Shaping a nanobody against a PadR C-terminal domain

The target is the C-terminal domain of a PadR-type transcription regulator from Chloroflexota. The site is mostly helical: Phe71, Ile83, Ala86, Ala87 and Met91 offer nonpolar surface among the acidic Asp81, Glu84 and Glu90, with Gln45 and Leu49 on another stretch of helix.

Target sequence: MSAVLGKLKQLEKYVTLTGGTSHDPVLELALGKLVSREAIQLERQKARLQAQLEIFEQQYGMNTDVFYARFEQGELGDKMDFIEWAATCEMVGNLEKQLAALGTEKSDLQ

Starting nanobody: QVQLVESGGGLVQAGGSLRLSCAASGLNFFLYTMGWFRQAPGKEREFVAAITSSGSTDYADSVKGRFTISRDNSKNTQYLQMNSLKPEDTAVYYCAAGVFRDSRSPSDAVYWGQGTQVTVSS

Residues are numbered sequentially along each chain, not by an antibody scheme. Every structure and effect on binding here is a model's prediction, presumably a reasonable guess, but never a measurement. Each round alters the template, the best design so far, and is compared with it.

What happens with p.Leu31Ile in CDR1? It underperforms in silico by a wide margin. The binder's Leu31 nestles against target Phe71, Ile83, Ala86 and Ala87, whereas the variant has no reliable pose. Isoleucine is equally greasy but branches nearer the backbone, so shape probably matters here.

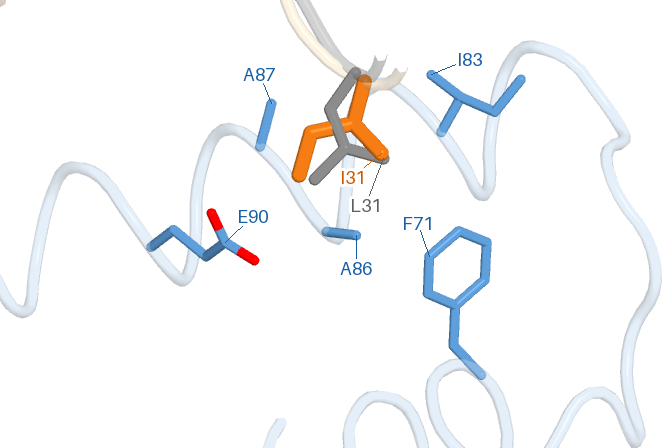
p.Leu31Ile beside target Phe71, Ile83, Ala86, Ala87 and Glu90, with the old side chain gray, the new one orange and the target's residues blue. The close-ups each come from a single predicted structure, whose polar contacts are dashed; some don't hold up in repeat predictions, and the text doesn't count them.

How does p.Ser53Arg fare in CDR2? It heavily underperforms the template in silico. Serine only grazes target Met80 and Ile83, and with arginine the model cannot place the binder with confidence. A long, charged side chain may not fit there.

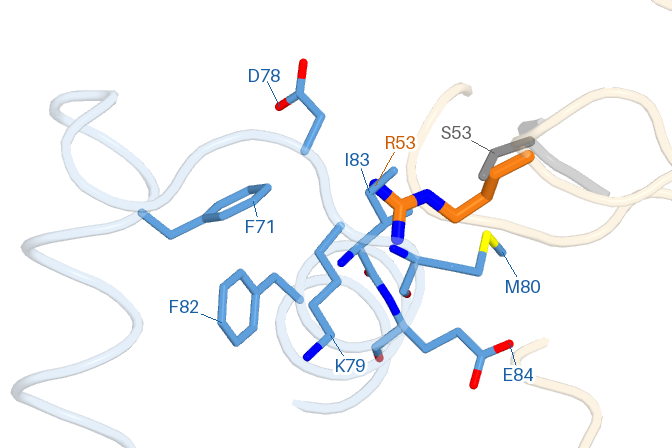
p.Ser53Arg laid onto the template's pose, near target Met80, Ile83 and their neighbors.

And p.Ser53Phe at the same position? This too underperforms badly in silico. A ring might seem to suit target Met80 and Ile83, yet serine's light touch gives way to an uncertain pose. Since charged and nonpolar replacements fare alike, size is the likelier problem.

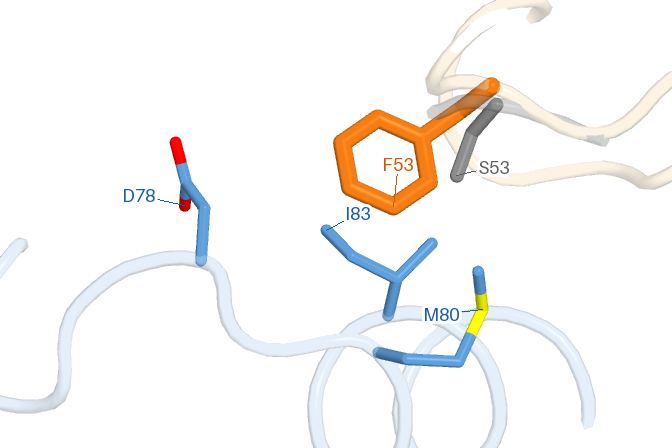
p.Ser53Phe with target Asp78, Met80 and Ile83.

What does p.Asp108Asn do in CDR3? It underperforms in silico. Neither side chain holds a lasting contact with the target, so contacts do not explain the cost of removing this charge.

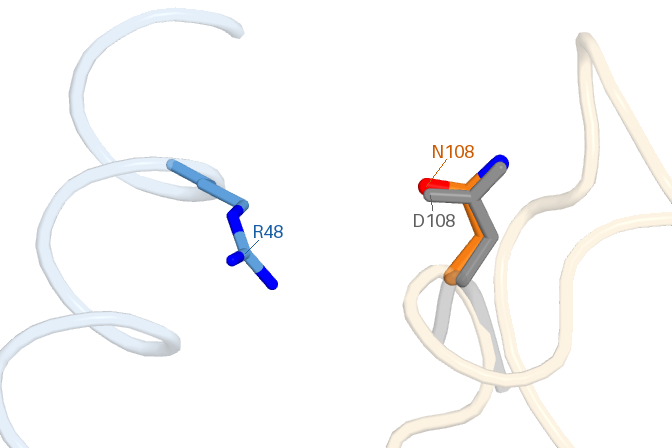
p.Asp108Asn with target Arg48.

What comes of p.Val99Tyr, also in CDR3? The variant underperforms sharply in silico. Valine rests against target Glu84 and Met91, while tyrosine leaves the complex without a trustworthy pose. The ring is plausibly too large to sit against this helix.

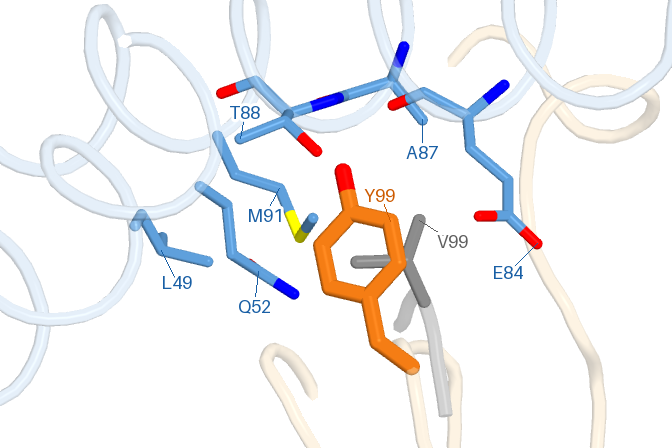
p.Val99Tyr laid onto the template's pose, among target residues including Glu84, Ala87, Thr88 and Met91.

How about p.Val99Arg? In silico, it also underperforms by a long way. Arginine could in principle pair with target Glu84, but no dependable pose emerges to replace valine's packing. Both replacements point to a space suited to something compact.

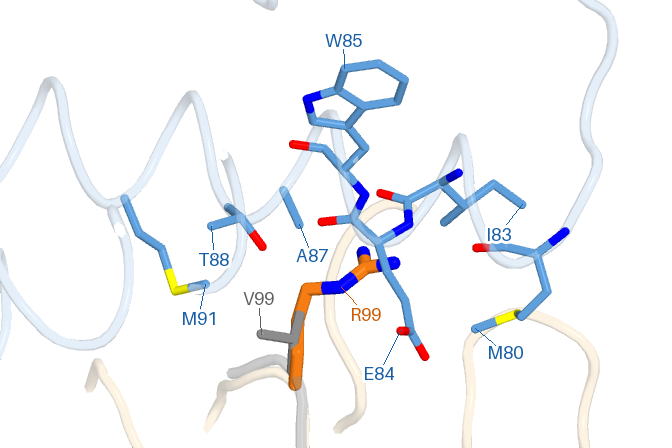
p.Val99Arg laid onto the template's pose, near target residues including Glu84, Ala87 and Met91.

Where does p.Phe30Tyr in CDR1 lead? It outperforms the template in silico and takes its place. Phenylalanine brushes target Ile83, and tyrosine brushes target Phe71. The added hydroxyl may suit a partly exposed edge, though such faint contacts do not establish a cause.

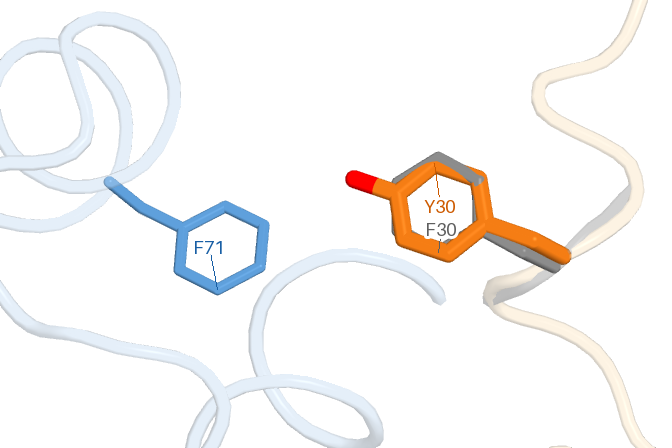
p.Phe30Tyr with target Phe71.

What follows from p.Leu31Glu? It greatly underperforms the new template in silico. Leucine's packing on target Phe71, Ile83, Ala86 and Ala87 gives way to an unresolved pose. A carboxylate is probably unwelcome on this nonpolar patch, particularly with the target's Glu90 nearby.

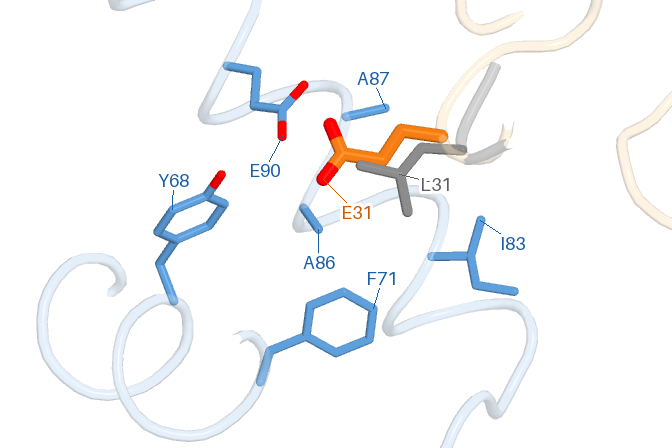
p.Leu31Glu laid onto the template's pose, with target Tyr68, Phe71, Ile83, Ala86, Ala87 and Glu90.

What is the effect of p.Tyr32Leu, next door? The design underperforms severely in silico. Tyrosine lies against target Ala87 and Met91 and hydrogen-bonds to target Glu90; with leucine, the binder's placement becomes doubtful. Leucine offers neither the flat ring nor the hydroxyl, and both may matter.

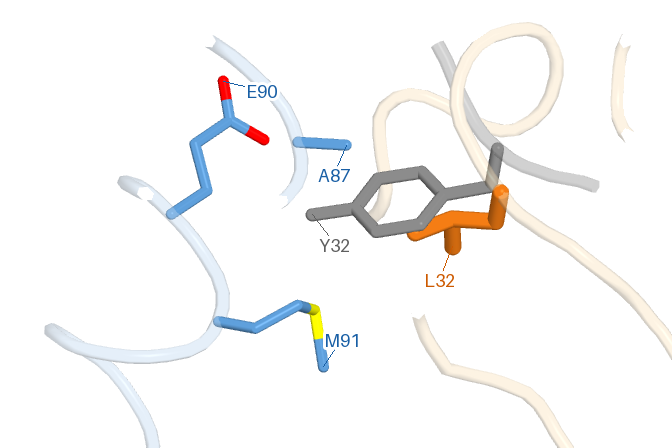
p.Tyr32Leu with target Ala87, Glu90 and Met91.

How does CDR3 take p.Arg101Asn? The change underperforms in silico. Arginine forms a salt bridge with target Glu84, which the shorter, neutral asparagine scarcely reaches. Losing that charge pair likely accounts for the decline.

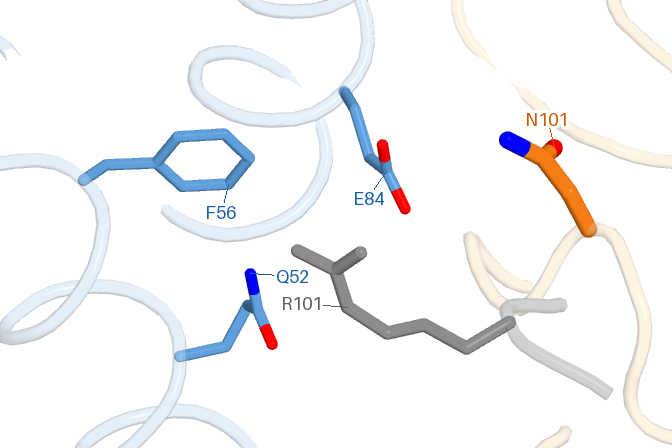
p.Arg101Asn with target Gln52, Phe56 and Glu84.

What about p.Ala109Phe in the same loop? It outperforms in silico and becomes the template. Alanine's backbone hydrogen bond to target Gln45 dwindles to a glancing contact. Elsewhere, binder Ser54 meets target Met80, and binder Val99 shifts from target Glu84 onto Ala87 and Thr88. The benefit may therefore come from reseating the binder, since the new ring itself hardly touches the target.

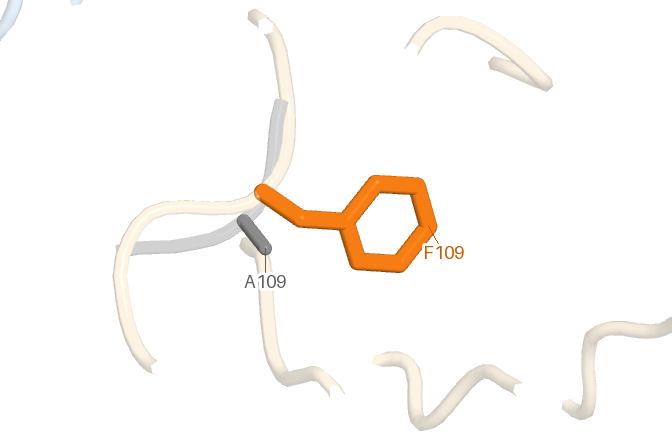
p.Ala109Phe, with no target residue close enough to be drawn.

What does p.Tyr30Thr + p.Tyr32His bring? Together they underperform in silico. Threonine loses Tyr30's light contact with target Phe71 and Ile83. Histidine keeps target Ala87 but gives up Met91 and the hydrogen bond to Glu90, while binder Phe109 gains a backbone bond to target Gln45. The losses at position 32 are a plausible cause, but the two changes cannot be separated.

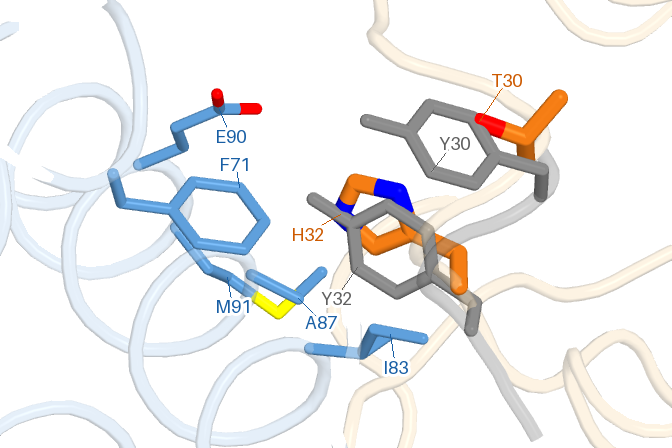
p.Tyr30Thr + p.Tyr32His with target Phe71, Ile83, Ala87, Glu90 and Met91.

How does p.Leu31Arg + p.Val110Leu compare? It runs about level in silico, so the template stays. Arginine still packs on target Phe71, Ile83 and Ala86, leaves Ala87, and forms salt bridges with Glu72 and Glu90. Its long stem apparently stands in for leucine while its tip reaches the acids. In CDR3, Leu110 keeps target Gln45 and Met91 but loses Leu95. Binder Ser107 gains hydrogen bonds to target Arg48, while binder Phe100 leaves that residue and binder Tyr111 loses its bond to target Asn94. Gains and losses may simply cancel.

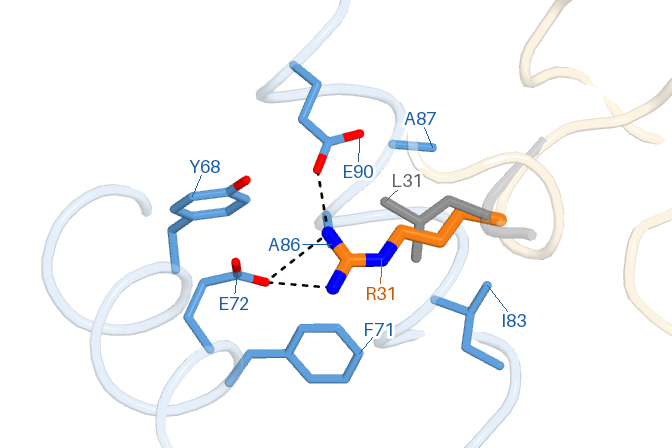
p.Leu31Arg with target residues including Phe71, Glu72, Ile83 and Glu90.

What results from p.Phe109Met + p.Tyr111Leu? The pair outperforms in silico and is carried forward. Methionine skims target Gln45, as phenylalanine does. Leucine surrenders tyrosine's packing on target Met91 and Asn94, along with the hydrogen bond to Asn94. Meanwhile binder Val2 settles on target Asn94, binder Asn28 adds a backbone bond to target Glu90, and binder Phe100 gains target Phe56 while leaving Arg48. Binder Ser54 and Val99 lose target Met80 and Met91, respectively. A broader readjustment seems responsible, and neither change can claim it alone.

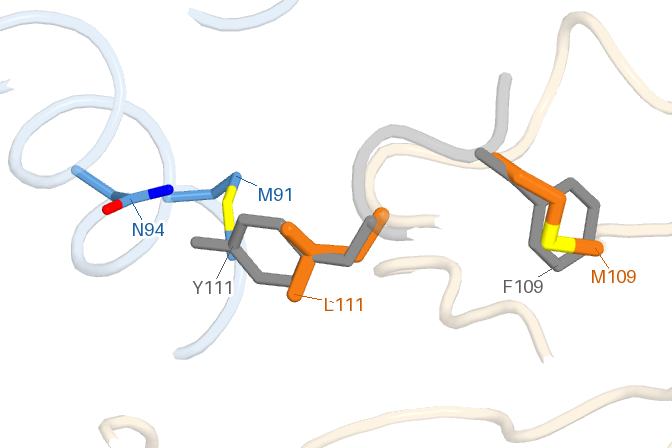
p.Phe109Met + p.Tyr111Leu with target Met91 and Asn94.

What does p.Val110Gln yield? It roughly ties in silico and is not kept. Glutamine packs on target Leu49 and Met91 as valine does, presumably through its methylene groups. Binder Val99 regains target Met91, and binder Phe100 trades target Gln52 for Arg48 and Leu49, but the new contacts from binder Val2 and the Asn28 backbone disappear.

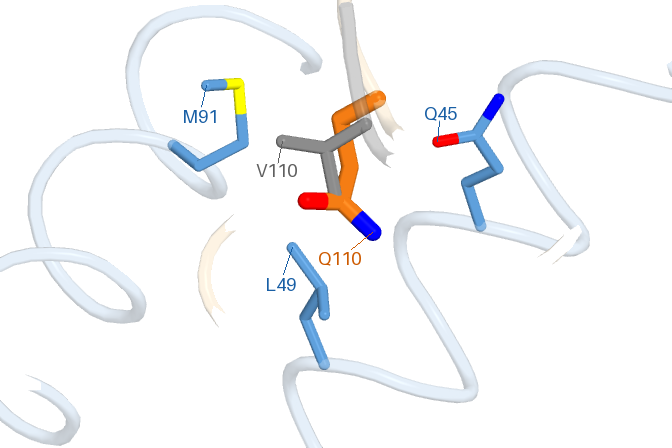
p.Val110Gln with target Gln45, Leu49 and Met91.

And what of p.Asn28Thr in CDR1? It is about even in silico, leaving the template unchanged. Threonine preserves both backbone and side-chain hydrogen bonds to target Glu90, though not asparagine's packing there. Either small polar donor seems to serve.

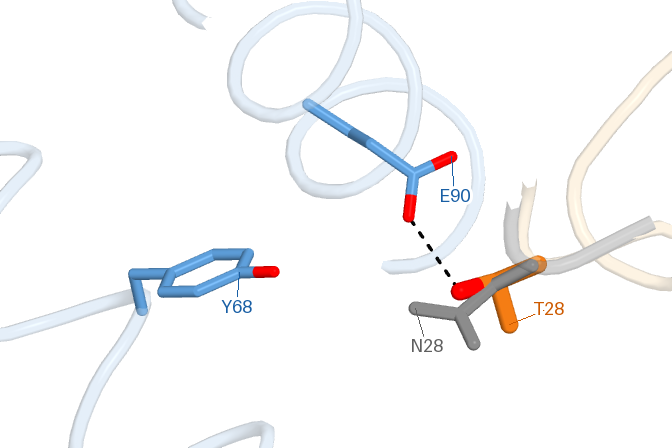
p.Asn28Thr with target Tyr68 and Glu90.

The best design overall is thus p.Phe30Tyr + p.Ala109Met + p.Tyr111Leu. It far outperforms the starting nanobody in silico, and its interface is predicted with confidence.

Final nanobody: QVQLVESGGGLVQAGGSLRLSCAASGLNFYLYTMGWFRQAPGKEREFVAAITSSGSTDYADSVKGRFTISRDNSKNTQYLQMNSLKPEDTAVYYCAAGVFRDSRSPSDMVLWGQGTQVTVSS

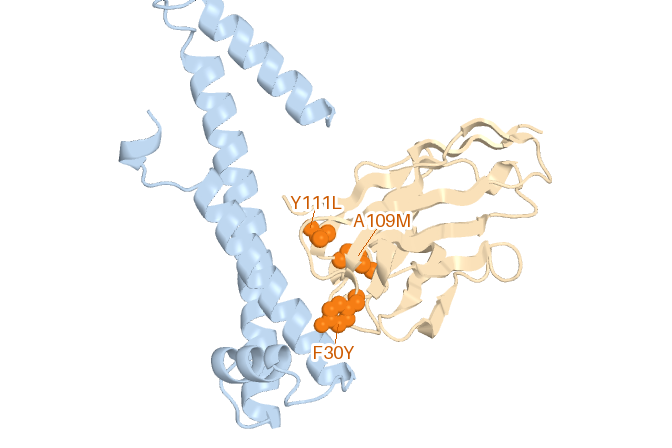
The final complex, with the target pale blue, the binder pale orange and side chains that differ from the start as orange spheres.

What, then, does this target want? In CDR1, the predictions favor leucine at 31 on the target's Phe71, Ile83, Ala86 and Ala87, with arginine tolerated alongside Leu110. They favor tyrosine at 32, spanning target Ala87, Glu90 and Met91, and a small hydrogen-bond donor at 28 facing Glu90. In CDR3, they favor compact valine at 99 against target Ala87 and Thr88, and positively charged arginine at 101 for target Asp81 and Glu84. Binder Phe100 covers target Gln52 and Phe56, though it is never varied, and position 110 accepts valine or glutamine against target Leu49 and Met91.

Around this core, the predictions prefer Tyr30, and Met109 together with Leu111, although these binder residues make little direct contact. They argue against bulk at 53 or 99, isoleucine or glutamate at 31, leucine at 32, and neutral asparagine in place of Arg101 or Asp108.